Student: The target is a glycosyltransferase 28 domain-containing protein from Gammaproteobacteria, with this sequence: MIFVTVGTYNFDILIMQIDKLVGEGFFTGEKVLCQIGSGEYEPKNCEYIRYADSLQSFYDDADFIICHGGTGSTSDCIRKEKPFISVANVALTDNHQTEFLNALSSEIEFIWTDDPEKIVTLYELAKTKVSLNKIDTLFDDLNVFIAR

The starting antibody Fv is: VH: QVQLQQSDAELVKPGASVKISCKASGYTFTYYPIHWAKQKPEQGLEWIGYIRPRRGDTKYNEKFKGKATLTADKSSSTAYMQLNSLTSEDSAVYFCKRGNFEHWGQGTTLTVSS VL: DIQMTQSPASLSVSVGETVTITCRASENINNQLAWYQQKQGKSPQLLVYAAKELKDGVPSRFSGSGSGTQYSLKINSLQSEDFGSYYCQHYYDVPFTFGGGTRLEIK

This is the structural model for those sequences.
């Protein structure tokens, strides 16, 4: 299963891109589930949810994750050693997700983008990459960095 | 523009094999599966199977297992369908298609005649 | 395997009439259904995907509807260029079966 998650905020441009790729058959052979938060766009080609009490079971059941660039979502993917792509939501004020992902990428190798259209070029590489670094220590440092 | 160009019509004898090609252009060949379908004259369409070109993995309609073999050549952006042990029941137009619902190749007519 | 039952098999109608073609799936296909038009000697051409989404450039007299196991293609104010064959296909699970087809003939 591919799990796509945007947290609580609207990330329609990501969900629209995923829905397009599902419909066209890019993810043929895979089940896709989108967690769309407060987004207005509702997928037409795959199942979706808005919110759950916890996303941890969805992360655990997923074979691949496409997550927004939030600190929680990205760090959970790394801690769980899941293949994933982190996608910065550049519509957020001050572009905090891009800053976070830039800082994290200098310490840990993982796949990220600020352009949902790049998912098609990154997907196969991301399936073979699993970050095995000690995220807990690094995560504390990044929280201090991002809070600044 | 996405285009799927299929090989020319084939006239073959019963018991032979044939290999039909589907050359893709206008997109990255490894991003989408290539599906194949059969249509006999004045009859409906039958789904044969698909291949995902990146890894070469396939899925077949059980009816066509052993009859059809799907392959892909990433370097030439070309998908192939080989049909074995041909009989008159294999005479049809065969289509390739990218992905779930478009784009379609122009069709390849296969005639199996003694 | 998911079976697709398409009806009617053929239809003779006049220009300007309204036509409805139906497809019934043996299982829920979650709107993963396409409608095609095929002219004699040509490849199928997409009209509708995701049960209800009209492909860009297709005339608005075509519309798709339905959910679950029951789906329809409607053609309002039939035009002479609309004659030909129509097929549904699901893309929910392997095998991706087609409906039996509908031949639409103009009186």
């Amino acid at each position: 299963m591919i799990f796509v998650t945007v947290g609580t905020y609207n990330f329609d441009i990501l969900i629209m891109q995923i829905d397009k790729l599902v419909g066209e058959g890019f993810f043929t052979g895979e089940k896709v589930l989108c967690q769309i938060g407060s987004g207005e766009y509702e997928p037409k080609n795959c199942e979706y949810i808005r919110y759950a009490d916890s996303l941890q079971s969805f992360y655990d059941d997923a074979d691949f994750i496409i997550c927004h660039g939030g600190t929680g979502s990205t760090s959970d993917c790394i801690r769980k050693e899941k293949p994933f792509i982190s996608v910065a939501n550049v519509a957020l004020t001050d572009n905090h997700q891009t800053e976070f992902l830039n800082a994290l990428s200098s310490e840990i190798e993982f796949i990220w983008t600020d352009d949902p259209e790049k998912i098609v070029t990154l997907y196969e590489l991301a399936k073979t990459k699993v970050s095995l670094n000690k995220i807990d220590t690094l995560f504390d440092d990044l929280n201090v960095f991002i809070a600044r | 523009q996405v285009q799927l160009q299929q090989s020319d019509a084939e006239l073959v004898k019963p018991g032979a094999s044939v290999k039909i090609s589907c050359k893709a252009s206008g997109y990255t060949f490894t991003y989408y599966p290539i599906h194949w379908a059969k249509q006999k004259p004045e009859q409906g369409l039958e789904w044969i199977g698909y291949i995902r070109p990146r890894r070469g993995d396939t899925k077949y309609n059980e009816k066509f297992k052993g009859k059809a073999t799907l392959t892909a050549d990433k370097s030439s952006s070309t998908a192939y369908m080989q049909l074995n042990s041909l009989t008159s029941e294999d005479s049809a137009v065969y289509f390739c298609k990218r992905g779930n619902f478009e784009h379609w190749g122009q069709g390849t007519t296969l005639t199996v005649s003694s | 395997d998911i079976q697709m039952t398409q009806s009617p098999a053929s239809l003779s109608v006049s220009v300007g009439e309204t036509v409805t073609i139906t497809c019934r799936a043996s299982e829920n296909i979650n709107n993963q259904l396409a409608w095609y038009q095929q002219k004699q000697g040509k490849s199928p051409q997409l009209l509708v995907y995701a049960a209800k989404e009209l492909k860009d450039g297709v005339p608005s007299r075509f519309s798709g509807s339905g959910s679950g196991t029951q789906y329809s293609l409607k053609i309002n104010s039939l035009q002479s260029e609309d004659f030909g064959s129509y097929y549904c296909q699901h893309y929910y699970d392997v095998p991706f079966t087609f409906g039996g087809g509908t031949r639409l003939e103009i009186k």

Tutor: The structures and effects we discuss are computed predictions, not measurements, and real binding may differ.

Student: Numbering sequentially along each chain, what happens with heavy-chain Tyr32→Phe plus light-chain Gln32→Arg and Glu53→Asp?

Tutor: Tyr32 hydrogen-bonds to target Glu24 and lies against the Glu24–Phe26 stretch. Gln32 grazes target Asn45, and Glu53 rests on target Lys44. The variant ranks worse than its parent, the starting design. Arg32 gains hydrogen bonds to the Lys44 and Asn45 backbone, and Asp53 forms a salt bridge with Lys44. Phe32 keeps the packing but has no hydroxyl for Glu24, a plausible cost that this combination cannot isolate.

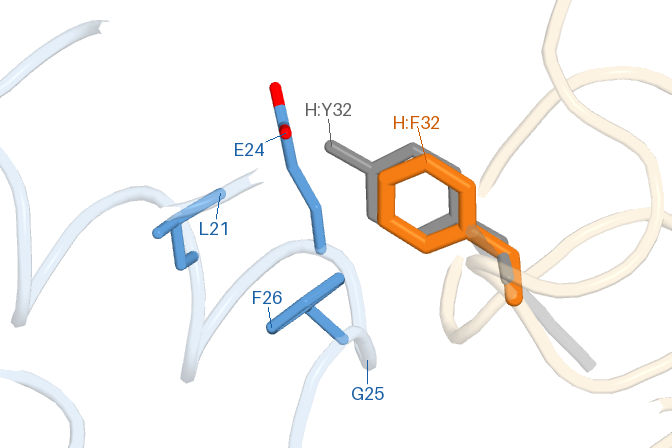
Heavy-chain Tyr32→Phe near target Glu24, Gly25 and Phe26, with the old side chain gray, the new one orange and target residues blue. Each close-up shows one of several predicted models, with close polar atoms joined by dashes; the text counts only contacts that most of the models share.

Student: What about light-chain Glu53→Lys alone?

Tutor: This reverses the charge of the CDR-L2 residue touching target Lys44. It ranks far worse, with no reliable placement on the target. Repulsion between the lysines is a likely reason.

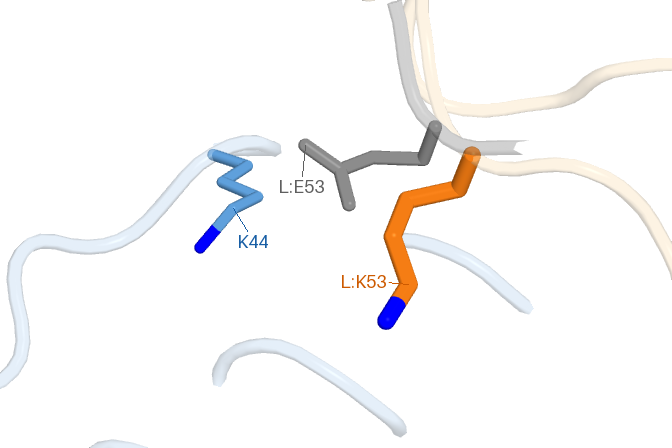
Light-chain Glu53→Lys beside target Lys44.

Student: And heavy-chain Asn100→Lys?

Tutor: Asn100, in CDR-H3, hydrogen-bonds to the backbone of target Val22 and Gly23. It also nestles against Glu24, and their backbones share a hydrogen bond. With lysine the design ranks far worse and its position becomes uncertain. A long, charged chain probably cannot reproduce the close fit of a compact amide.

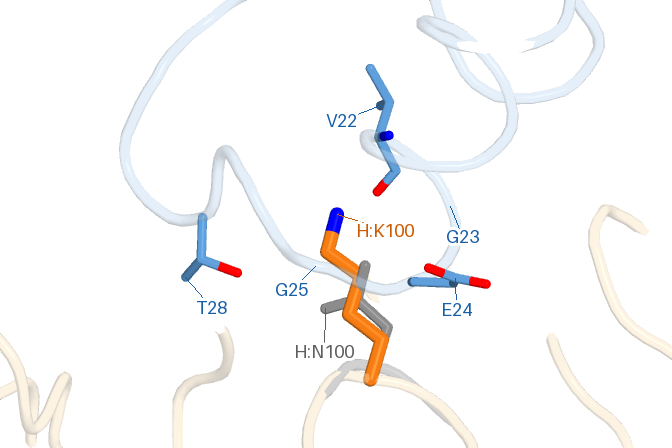
Heavy-chain Asn100→Lys, overlaid on the parent's pose near target Val22, Gly23 and Glu24.

Student: How do Tyr31→Thr, Tyr50→Asn and Phe101→Leu fare together in the heavy chain?

Tutor: These aromatic rings all lie against the target: Tyr31 on Phe26 and Val120, Tyr50 on Thr28, and Phe101 on Gly23. The combination ranks far worse, and no convincing complex emerges. Smaller side chains probably cover too little surface, though we cannot tell which loss matters most.

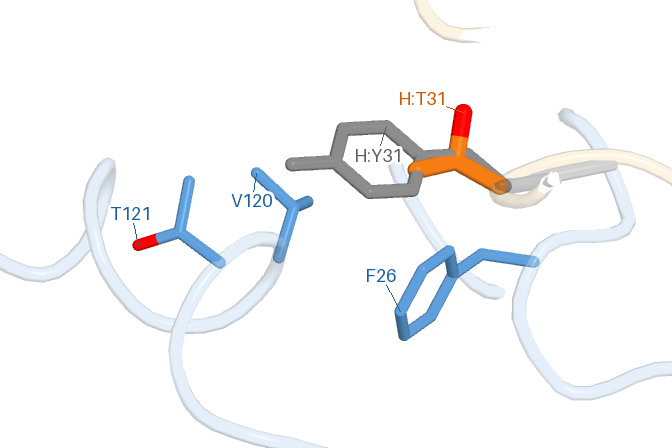
Heavy-chain Tyr31→Thr, overlaid on the parent's pose near target Phe26 and Val120.

Student: Suppose we combine heavy-chain Tyr32→His and Arg55→Gln with light-chain Ala50→Lys.

Tutor: Tyr32 has its hydrogen bond to target Glu24, Arg55 sits near the like-charged target Lys127, and Ala50 just reaches target Lys44 and Asn45. This ranks far worse, without a dependable binding mode. Any relief of repulsion at Lys127 may be outweighed by histidine's shorter reach or by a bulky positive residue next to Lys44.

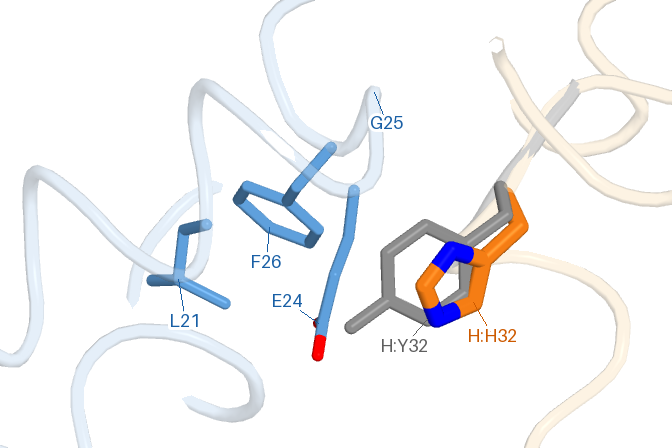
Heavy-chain Tyr32→His, overlaid on the parent's pose near target Glu24, Gly25 and Phe26.

Student: What does light-chain Ala50→Asn do by itself?

Tutor: It puts a neutral amide where a methyl group brushes target Lys44 and Asn45. Again the design ranks far worse and cannot be placed with confidence. Since asparagine is uncharged, I suspect limited room, which would also fit the lysine variant.

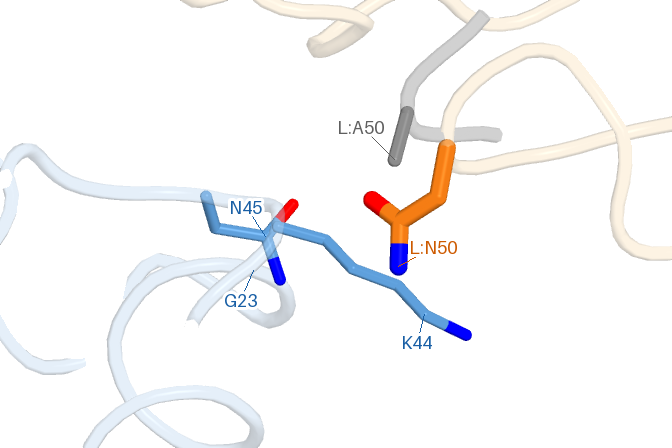
Light-chain Ala50→Asn near target Gly23, Lys44 and Asn45.

Student: What about Tyr31→Phe, Tyr32→Val and Arg54→Lys, all in the heavy chain?

Tutor: Tyr31 covers target Phe26 and Val120, Tyr32 holds the Glu24–Phe26 stretch, and Arg54 forms a salt bridge with target Glu124. The result ranks worse. Phe31 retains Val120 but loses Phe26, while Val32 makes only glancing contact and no hydrogen bond. Lys54 still touches Glu124, but the salt bridge passes to heavy-chain Arg55. The thinner packing around Phe26 may explain the drop.

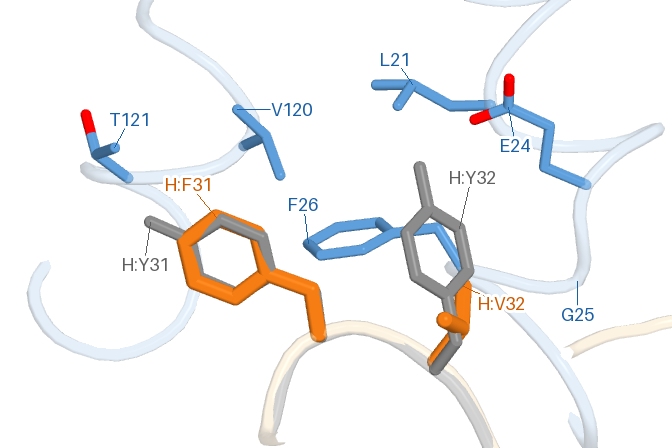
Heavy-chain Tyr31→Phe and Tyr32→Val near target Glu24, Gly25, Phe26 and Val120.

Student: And heavy-chain Gly99→Arg?

Tutor: Gly99 has only faint contact with target Glu24. Arginine there ranks far worse, leaving the arrangement of the complex in doubt. Despite the opposite charge nearby, it may crowd the interface or distort CDR-H3 right beside Asn100.

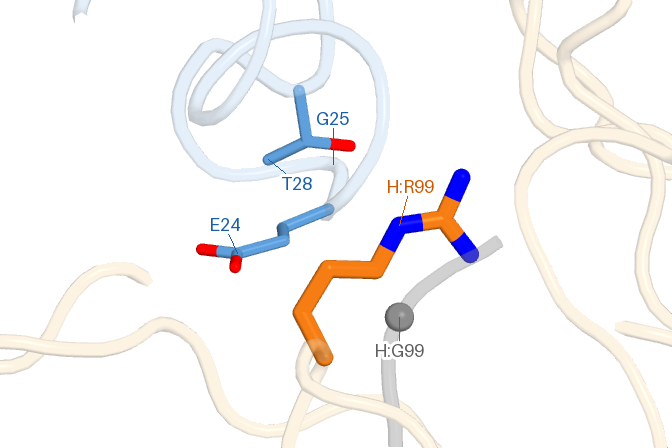
Heavy-chain Gly99→Arg near target Glu24, Gly25 and Thr28.

Student: What comes of heavy-chain Phe101→Tyr with light-chain Lys52→Asp and Glu53→Asp?

Tutor: Phe101 lies on target Gly23, Lys52 has no consistent contact, and Glu53 touches target Lys44. This variant ranks better and becomes the parent, carrying all three mutations forward. Tyr101 extends its packing to target Glu24, and both aspartates form salt bridges with Lys44. A more negative CDR-L2 plausibly suits that lysine, although the tyrosine may share the credit.

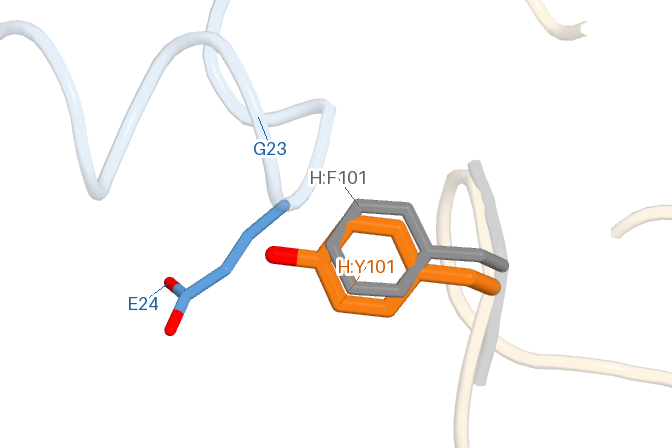
Heavy-chain Phe101→Tyr beside target Gly23 and Glu24.

Student: On that parent, what about heavy-chain Arg55→Lys and Gly56→Asp with light-chain Gln32→Arg?

Tutor: Arg55 is near target Lys127, Gly56 has no lasting contact, and Gln32 now hydrogen-bonds to the backbone of target Asn45. The ranking is about the same, so the parent stays. Lys55 preserves the like-charge pairing, and Asp56 finds no partner. Arg32 keeps the hydrogen bond and adds packing on target Asn45 and Cys46, with no evident net benefit.

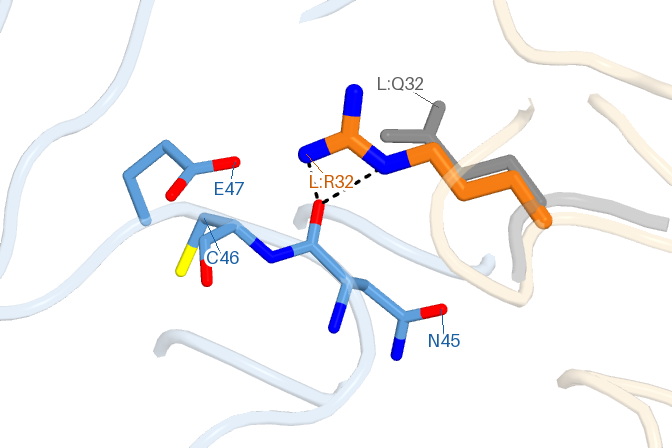
Light-chain Gln32→Arg near target Asn45, Cys46 and Glu47.

Student: And light-chain Gln32→Arg on its own?

Tutor: This isolates the residue bonded to the target's Asn45 backbone. It ranks about level with the parent and is not kept. Arginine makes the same bond and leans on Asn45, so either side chain seems an adequate donor.

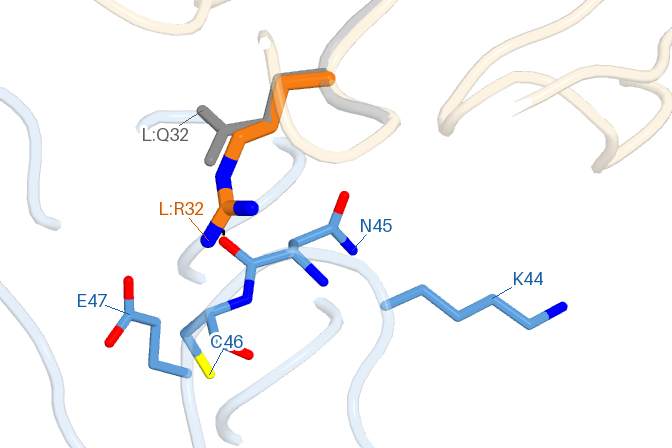
Light-chain Gln32→Arg beside the target's Lys44–Glu47 stretch.

Student: What if Gln32→Arg comes with Asn30→Gly and Tyr92→Lys, also in the light chain?

Tutor: Besides Gln32's bond to target Asn45, Asn30 skims target Lys44 and Glu47, while Tyr92 has no stable contact. Together they rank better, and all three enter the new parent. Arg32 keeps the backbone bond, Gly30 only brushes Lys44, and Lys92 makes no regular contact. Light-chain Ala50 now packs against Lys44, hinting that the loops settle differently, but the contacts do not clearly explain the gain. Arg32 alone made little difference, so at least one companion seems necessary.

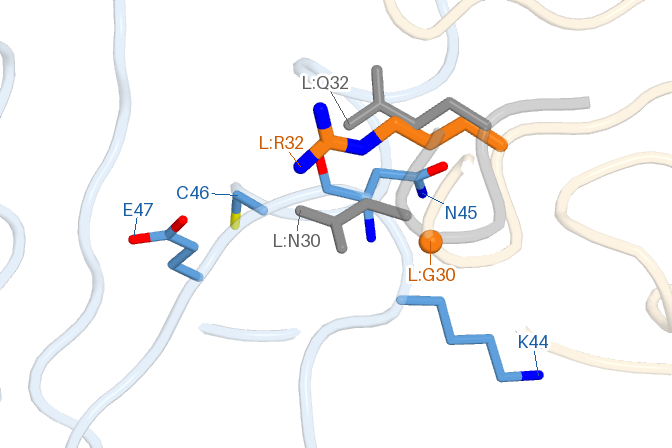
Light-chain Gln32→Arg and Asn30→Gly near the target's Lys44–Glu47 stretch.

Student: How does heavy-chain Asn100→Ser do?

Tutor: In this parent, Asn100 hydrogen-bonds to the backbone of target Gly23 and Glu24, and packs against Glu24. Serine ranks far worse. It bonds to both those backbones and to Gly25, but the Glu24 packing disappears, and light-chain Arg32 loses its bond to target Asn45. Taken with the lysine result, this suggests that asparagine's size and shape matter beyond hydrogen bonding.

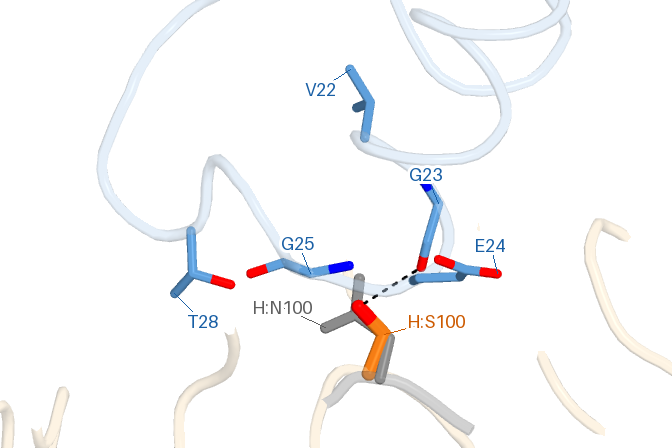
Heavy-chain Asn100→Ser near target Gly23, Glu24 and Gly25.

Student: What happens with the reversions heavy-chain Tyr101→Phe and light-chain Gly30→Asn and Asp52→Lys?

Tutor: Tyr101 covers target Gly23 and Glu24, Gly30 grazes target Lys44, and Asp52 forms a salt bridge with it. The variant ranks worse. Asn30 gains a hydrogen bond to target Glu47, while light-chain Arg32 gains a salt bridge there and touches Cys46. However, Phe101 gives up Glu24, and Lys52 lets go of Lys44. These losses may outweigh the gains, though the mutations cannot be judged separately.

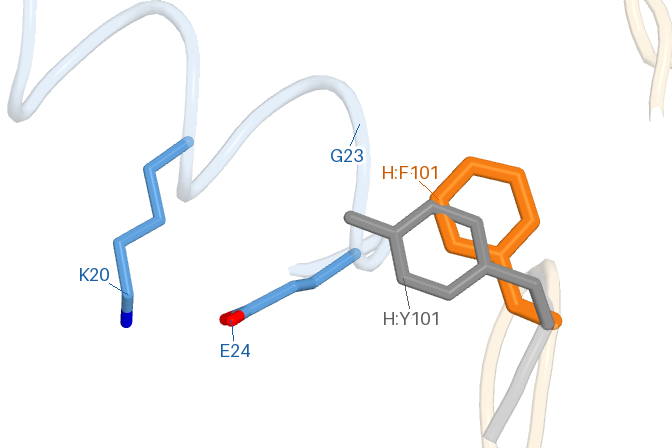
Heavy-chain Tyr101→Phe near target Lys20, Gly23 and Glu24.

Student: And heavy-chain Pro33→Asn with light-chain Asp52→Ser and Asp53→Asn?

Tutor: Pro33 rests on target Thr28, and both aspartates pair with target Lys44. This set ranks far worse, with no trustworthy pose. Neutralizing the acidic pair could be responsible, as could losing proline's packing and rigidity.

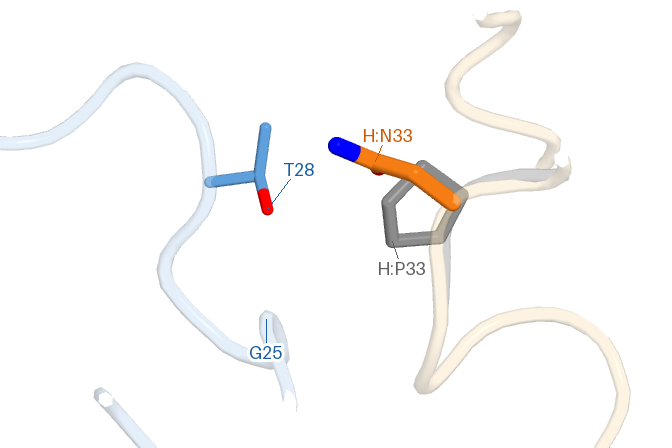
Heavy-chain Pro33→Asn, overlaid on the parent's pose near target Gly25 and Thr28.

Student: What about light-chain Asn31→Lys?

Tutor: Asn31, in CDR-L1, makes only slight contact with target Lys44. The lysine variant ranks better and becomes the parent. Lys31 packs against Lys44 despite their matching charge. Perhaps their hydrocarbon stems touch while the nearby light-chain aspartates offset the repulsion.

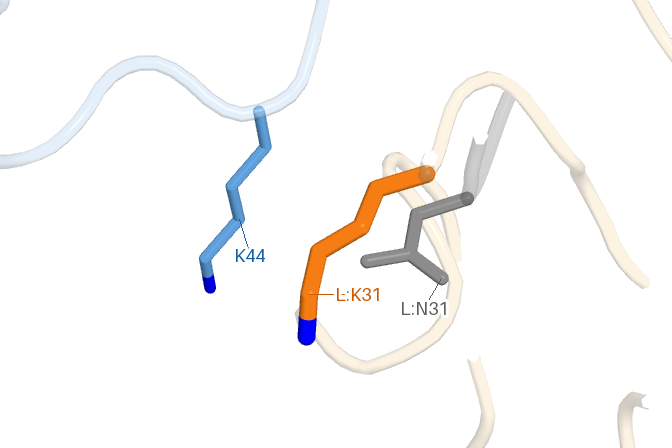
Light-chain Asn31→Lys beside target Lys44.

Student: Which design is best overall?

Tutor: That one, which ranks far better than the start and has a confidently predicted interface. It carries heavy-chain Phe101→Tyr and light-chain Asn30→Gly, Asn31→Lys, Gln32→Arg, Lys52→Asp, Glu53→Asp and Tyr92→Lys. Its sequence is: VH: QVQLQQSDAELVKPGASVKISCKASGYTFTYYPIHWAKQKPEQGLEWIGYIRPRRGDTKYNEKFKGKATLTADKSSSTAYMQLNSLTSEDSAVYFCKRGNYEHWGQGTTLTVSS VL: DIQMTQSPASLSVSVGETVTITCRASENIGKRLAWYQQKQGKSPQLLVYAADDLKDGVPSRFSGSGSGTQYSLKINSLQSEDFGSYYCQHYKDVPFTFGGGTRLEIK

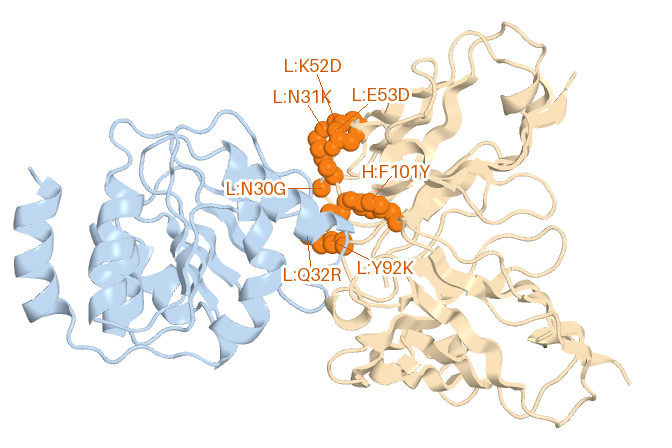
The final complex, with the target pale blue, the binder pale orange and side chains that differ from the start as orange spheres.

Student: So what does this target want from a binder?

Tutor: The predictions favor a close heavy-chain fit along the target's Val22–Thr28 stretch. That means Asn100 against the backbone, Gly99 beside it, and tyrosines at 31, 32 and 101 for broad packing, with Tyr32 also bonding to Glu24. Heavy-chain Pro33, Tyr50 and Arg52 hold target Thr28, and Arg54 pairs with target Glu124, though none is tested alone.

In the light chain, they favor acidic residues at 52 and 53, a small alanine at 50 and a lysine at 31, all surrounding target Lys44. In the best design, light-chain Arg32 packs on target Asn45 and forms a salt bridge with Glu47, while Tyr91 hydrogen-bonds to Asn45.

They disfavor a positive charge at light-chain 53, extra bulk at light-chain 50 or heavy-chain 99, a longer or shorter substitute for heavy-chain Asn100, and combinations that strip away the heavy chain's aromatic contacts.